The target is a PaaI family thioesterase from Achromobacter insolitus.

Target sequence: MLRSSEIIDRLIERQRGTLPDTFGVRPLSIAEGRMSMEMTVASWMMAPNGYLHAATQVMLADTCAGYATMAHLPDGAKGFTTLELKSNFLGTAKEGVLTVEAVAEHMGRTTQIWSATVMDANGRKLSLFRCSQIILW

Starting nanobody, numbered sequentially along the chain: QVQLVESGGGLVQAGGSLRLSCAASGSISRINLMGWYRQAPGKERELVAAILVDSGATYYADSVKGRFTISRDNAKNTVYLQMNSLKPEDTAVYYCAAEYRGESDLYWGQGTQVTVSS

All structures and binding outcomes here are computational predictions, and none comes from an experiment.

## Mutant 1

Problem: What happens when the binder takes Ser55 to Pro and Tyr59 to His in CDR2, with Glu103 to Pro in CDR3?

Solution: The result is a large predicted loss, and the start remains the working design. Originally, Ser55 hydrogen-bonds to target Glu84, Tyr59 rests against target Thr81, Ile134 and Leu136, and Glu103 only grazes the target. The mutant cannot be placed reliably. Proline lacks serine's hydroxyl and histidine is smaller and more polar than tyrosine, but no substitution can be singled out.

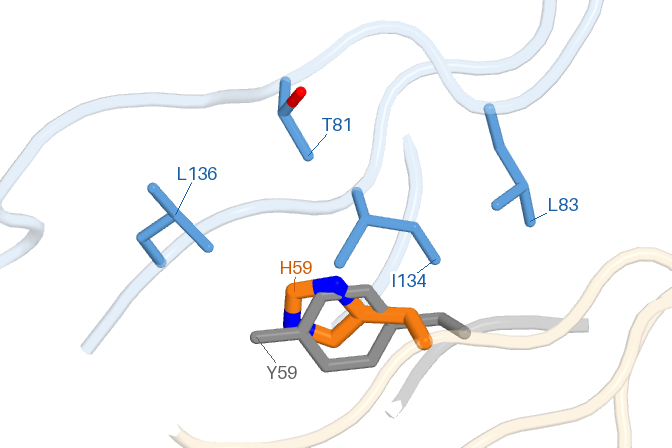
Binder Tyr59 to His, with the old side chain gray, the new one orange, and target Thr81, Leu83, Ile134 and Leu136 blue. The close-ups each come from a single predicted structure, whose polar contacts are dashed; the text follows the consensus of the predictions, so the two can differ.

## Mutant 2

Problem: How does Tyr59 to Lys fare on its own?

Solution: It is computed to be strongly unfavorable and is dropped. No dependable binding arrangement emerges. The tyrosine ring covers a largely nonpolar patch on the target's strands, which a flexible, charged lysine probably cannot do.

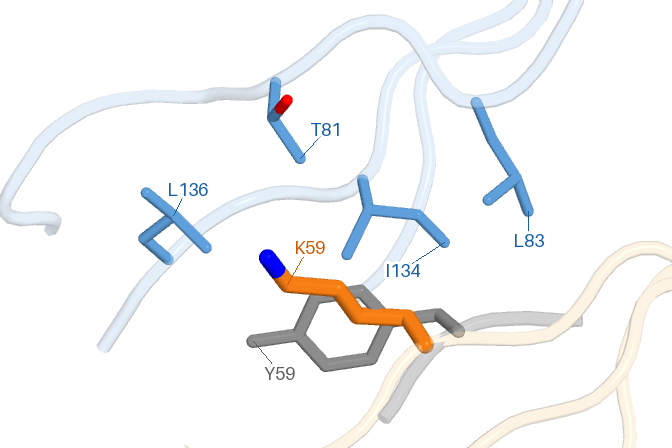
Binder Tyr59 to Lys beside target Thr81, Leu83, Ile134 and Leu136.

## Mutant 3

Problem: What follows from Leu52 to Phe and Tyr59 to Ile in CDR2, plus Glu99 to Ser in CDR3?

Solution: The set is expected to hurt badly and is discarded. In the working design, Leu52 lies against target Leu83 and Glu84, while Glu99 hydrogen-bonds to target His106, Thr111 and the backbone from Arg109 to Thr111. The mutant's position is uncertain. Serine may be too short for that network, isoleucine lacks Tyr59's flat face, and phenylalanine adds bulk; any could be responsible.

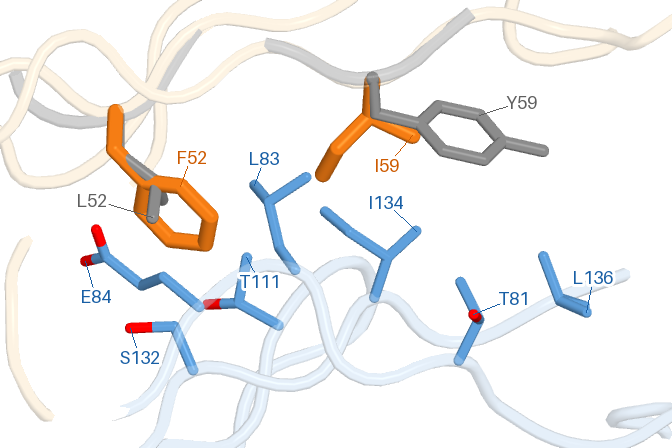
Binder Leu52 to Phe and Tyr59 to Ile, overlaid on the earlier pose, near target Leu83, Glu84, Ile134 and Leu136.

## Mutant 4

Problem: Does shortening CDR3's Glu103 to Asp matter?

Solution: Predicted binding is about the same, so Glu103 stays. Either acid only brushes target His106 and Gly108, and binder Glu99 picks up contact with target Thr110. At the rim of the interface, side-chain length seems to matter little.

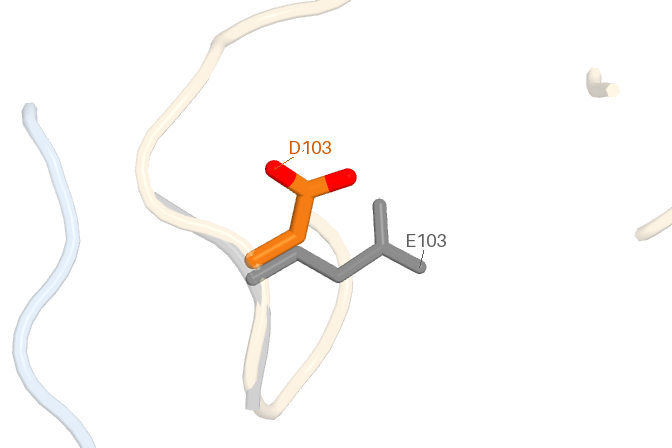
Binder Glu103 to Asp, with no target residue near enough to draw.

## Mutant 5

Problem: What about Ser55 to Met together with Tyr59 to Lys?

Solution: A large loss is predicted, and neither is kept. The mutant finds no trustworthy placement. Methionine cannot replace serine's hydrogen bond to target Glu84, but Lys59 alone already gives a large loss, so we learn little about position 55.

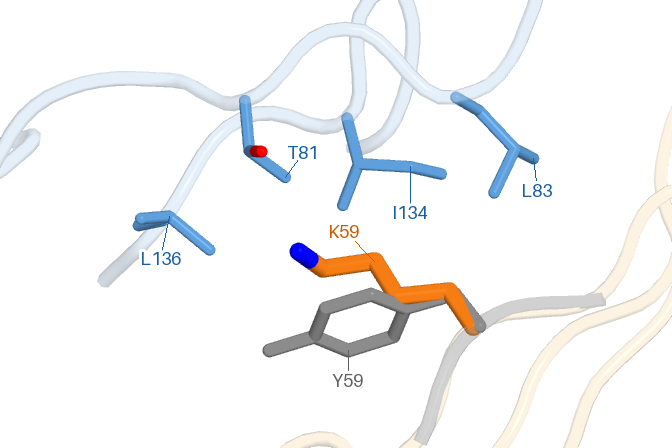
Binder Tyr59 to Lys, overlaid on the earlier pose, near target Thr81, Leu83, Ile134 and Leu136.

## Mutant 6

Problem: What does removing a CDR2 charge, Asp54 to Ser, do?

Solution: The substitution is computed to be neutral and is not adopted here. Neither residue makes lasting contact with the target, which plausibly explains the indifference.

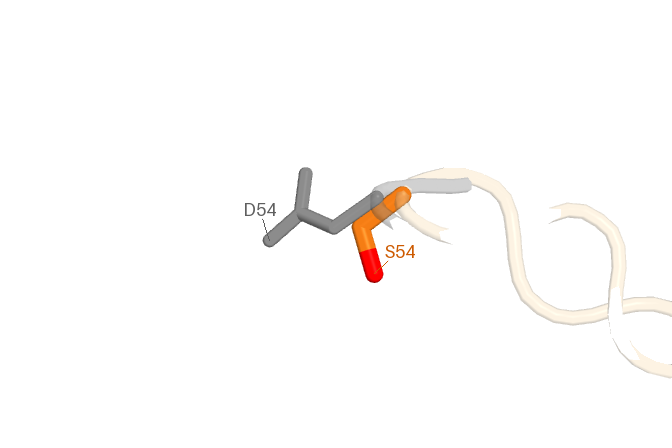
Binder Asp54 to Ser, with no target residue in drawing range.

## Mutant 7

Problem: What comes of enlarging CDR2's Ala57 to Leu?

Solution: Expected binding hardly moves, and Ala57 remains. Alanine touches target Leu83; leucine reaches Glu84 as well. However, Glu84 loses its contact with binder Leu52 and its hydrogen bond to binder Ser55. The extra bulk appears to trade one interaction for others.

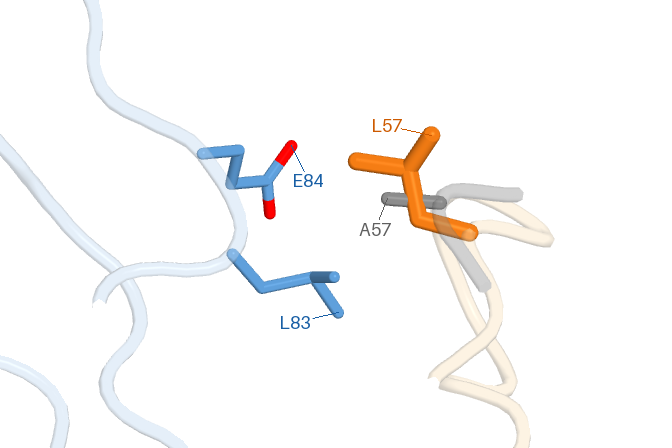
Binder Ala57 to Leu beside target Leu83 and Glu84.

## Mutant 8

Problem: How does CDR1 respond to Leu33 to Phe and Met34 to Gly?

Solution: The pair brings a predicted gain and enters the working design. Phe33 sits against target Thr110 and Thr111, as leucine does, and position 34 stays off the target. The differences lie elsewhere: framework Tyr37 now touches target Trp137, framework Leu47 forms a backbone-to-backbone hydrogen bond with it, and binder Leu52 leaves target Glu84. The nanobody may settle a little differently, though neither substitution is tested alone.

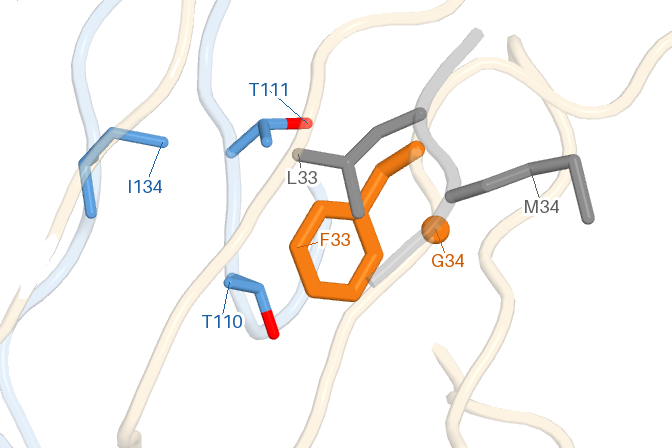
Binder Leu33 to Phe and Met34 to Gly near target Thr110, Thr111 and Ile134.

## Mutant 9

Problem: What is the effect of Leu106 to Pro in the binder's CDR3?

Solution: It is expected to help, and it is carried forward. Proline keeps leucine's contact with target Arg109. Binder Glu99 shifts, gaining a hydrogen bond and packing with target Thr110 while giving up packing with His106 and a bond to the Thr111 backbone. Proline restricts backbone motion, so it may hold CDR3 in a shape that suits this target loop.

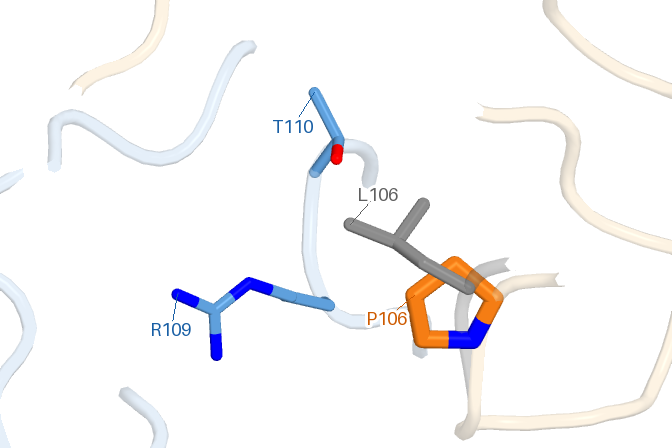
Binder Leu106 to Pro beside target Arg109 and Thr110.

## Mutant 10

Problem: What do Thr58 to Trp in CDR2 and Glu99 to Asn in CDR3 do together?

Solution: They are computed to be unfavorable, leaving the working design unchanged. Position 58 skims target Leu83 either way. Asn99 retains target Thr110 but loses glutamate's hydrogen bonds to His106, Thr111 and the loop backbone. Binder Asn32 and Tyr37 also lose hydrogen bonds, and new packing by binder Phe33 and Pro106 apparently does not compensate. The shorter, uncharged Asn99 is the likelier cause, though it is not isolated.

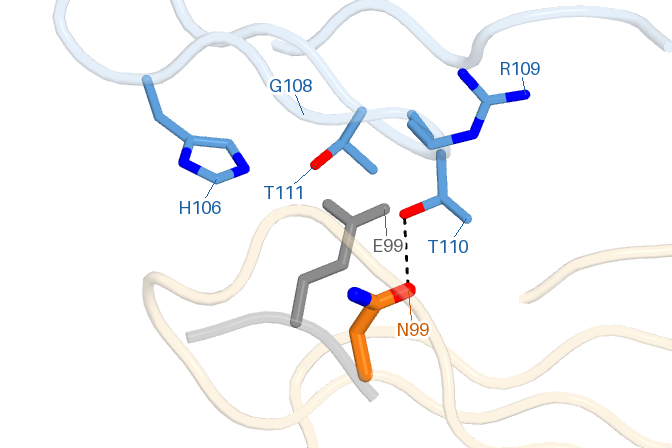
Binder Glu99 to Asn among target His106, Gly108, Arg109, Thr110 and Thr111.

## Mutant 11

Problem: What happens with Asn32 to Ile and Phe33 to Leu in CDR1, plus Asp54 to Ser?

Solution: A gain is predicted, and all three join the working design. Position 32 exchanges a hydrogen bond to target Thr111 for nonpolar contact with target His106. Leu33 keeps target Thr110 and Thr111, and Ser54 stays clear. Binder Tyr37 gains target Arg109, binder Tyr59 loses Leu83, and Glu99 trades Thr111's side chain for its backbone. Since Ser54 was neutral earlier, CDR1 probably supplies the benefit. Phenylalanine at 33 is evidently dispensable.

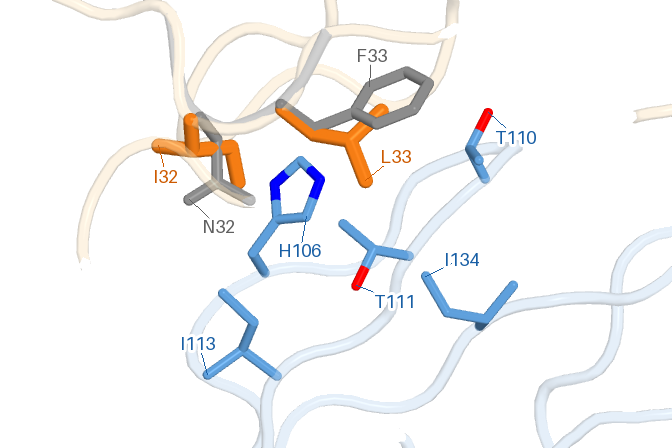
Binder Asn32 to Ile and Phe33 to Leu near target His106, Thr110 and Thr111.

## Mutant 12

Problem: Does Arg30 to Lys in CDR1 make a difference?

Solution: No real change is predicted, and the substitution is left out for now. Both side chains are positively charged, and neither engages the target consistently.

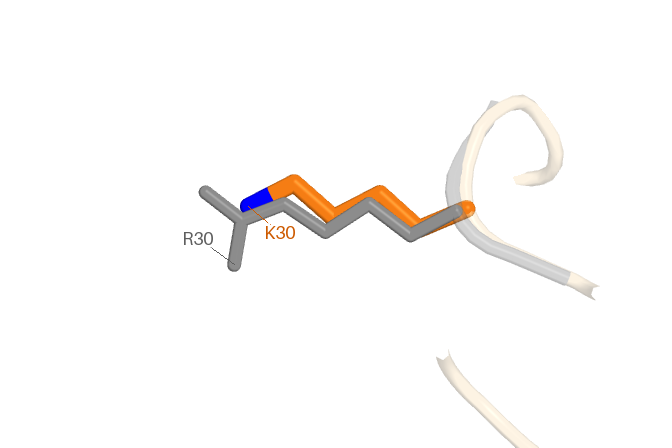
Binder Arg30 to Lys, with no target residue close enough to show.

## Mutant 13

Problem: How does CDR3 take Arg101 to Glu, Gly102 to Tyr and Glu103 to Asp?

Solution: The combination is computed to be about neutral and is not retained. Position 101 loses its faint contact with target His106, Tyr102 lacks glycine's backbone hydrogen bond to that histidine, and Asp103 remains peripheral. Binder Leu52 gains contact with target Thr111. This stretch seems to contribute little, unless the effects cancel.

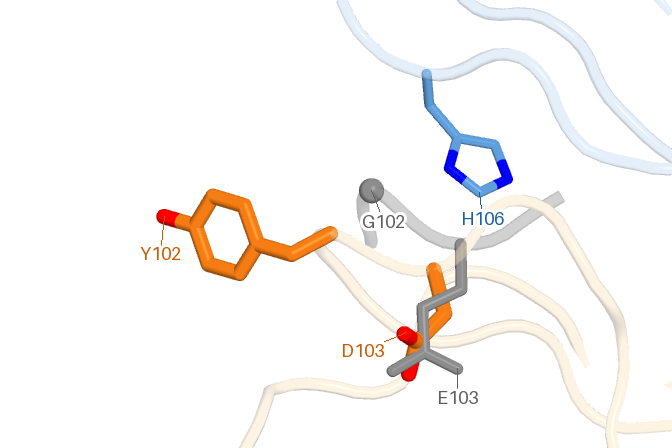
Binder Gly102 to Tyr and Glu103 to Asp near target His106.

## Mutant 14

Problem: What results from Arg30 to Lys, Ile31 to Pro and Ile32 to Leu, all in CDR1?

Solution: The trio is expected to help and becomes part of the working design. Positions 30 and 31 stay off the target, and Leu32 leans on target His106 as isoleucine does. Binder Glu99 and Gly102 actually lose their hydrogen bonds to that histidine, so the contacts do not explain the gain. With Lys30 neutral alone, a stiffer loop from Pro31 or a better fit from Leu32 is possible.

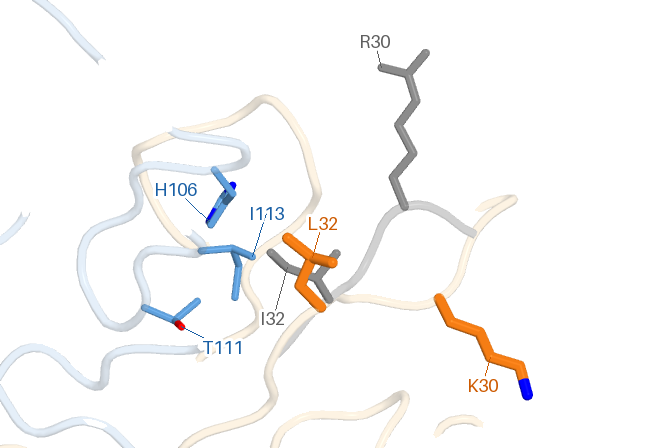
Binder Arg30 to Lys and Ile32 to Leu, with target His106, Thr111 and Ile113.

## Mutant 15

Problem: What about Glu99 to Leu with Pro106 to Glu in the binder's CDR3?

Solution: The predicted loss is large, and the working design stands. Glu99 normally hydrogen-bonds to the target backbone from Arg109 to Thr111, and Pro106 rests against Arg109. The mutant has no well-defined binding position. Leucine's side chain cannot form hydrogen bonds, and any attraction between the new glutamate and target Arg109 fails to rescue the pair. Losing proline may also contribute.

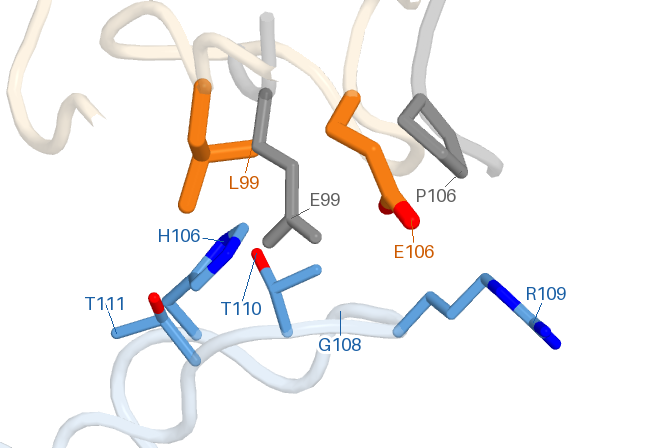
Binder Glu99 to Leu and Pro106 to Glu by the target stretch from His106 to Thr111.

## Mutant 16

Problem: How do Leu52 to Asn in CDR2, with Glu99 to His and Ser104 to Val in CDR3, fare?

Solution: They are computed to be highly unfavorable and are set aside. In the working design, Leu52 contacts target Leu83 and Glu84, Glu99 grips the target loop, and Ser104 pairs backbone to backbone with target Arg109. The mutant cannot be positioned with confidence. Asparagine is more polar than leucine, histidine lacks the carboxylate, and branched valine could disturb the backbone pairing, but their shares are unknown.

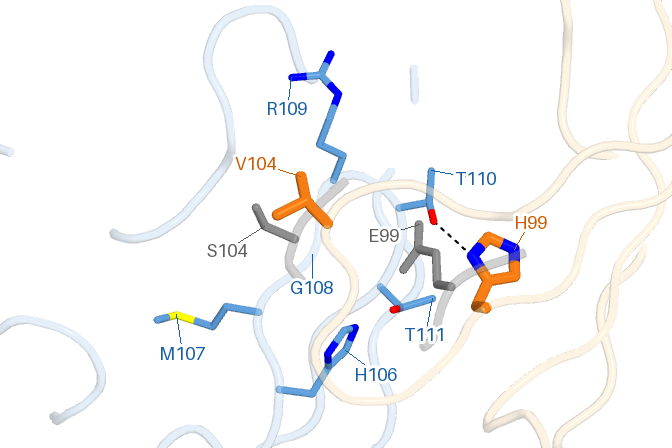
Binder Glu99 to His and Ser104 to Val by the target stretch from His106 to Thr111.

## What the target wants

The best design is mutant 14, a large predicted gain over the start, with a confidently modelled interface. It carries Arg30 to Lys, Ile31 to Pro, Asn32 to Leu, Met34 to Gly, Asp54 to Ser and Leu106 to Pro.

Final sequence: QVQLVESGGGLVQAGGSLRLSCAASGSISKPLLGGWYRQAPGKERELVAAILVSSGATYYADSVKGRFTISRDNAKNTVYLQMNSLKPEDTAVYYCAAEYRGESDPYWGQGTQVTVSS

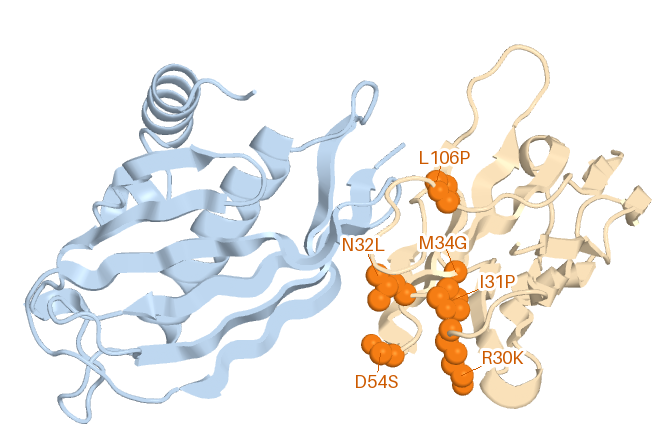
The final complex, with the target pale blue, the binder pale orange, and side chains that differ from the start as orange spheres.

On the target's strands, the predictions favor binder Tyr59 spread over Thr81, Ile134 and Leu136. Nearby, binder Leu52 and Ala57 meet target Leu83, and Ser55 offers a hydroxyl to target Glu84; more bulk at 57 brings no net benefit.

At the target loop from Gly108 to Thr110, they favor binder Glu99, a long acidic side chain that accepts backbone hydrogen bonds, with Pro106 against target Arg109. The Ser104 backbone and framework Trp108 also engage that arginine. The favored designs have nonpolar residues at binder 32, against target His106, and at 33, against Thr110 and Thr111. Framework Tyr37 and Leu47 hold target Thr110 and Trp137. Pro31 and Gly34 accompany predicted gains, though neither is tested alone.

The predictions argue against replacing Tyr59, most clearly with lysine, and against replacing Glu99, although every substitution there comes with others. Binder positions 30, 54 and 101 to 103 appear tolerant of the changes tried, with little to gain from them.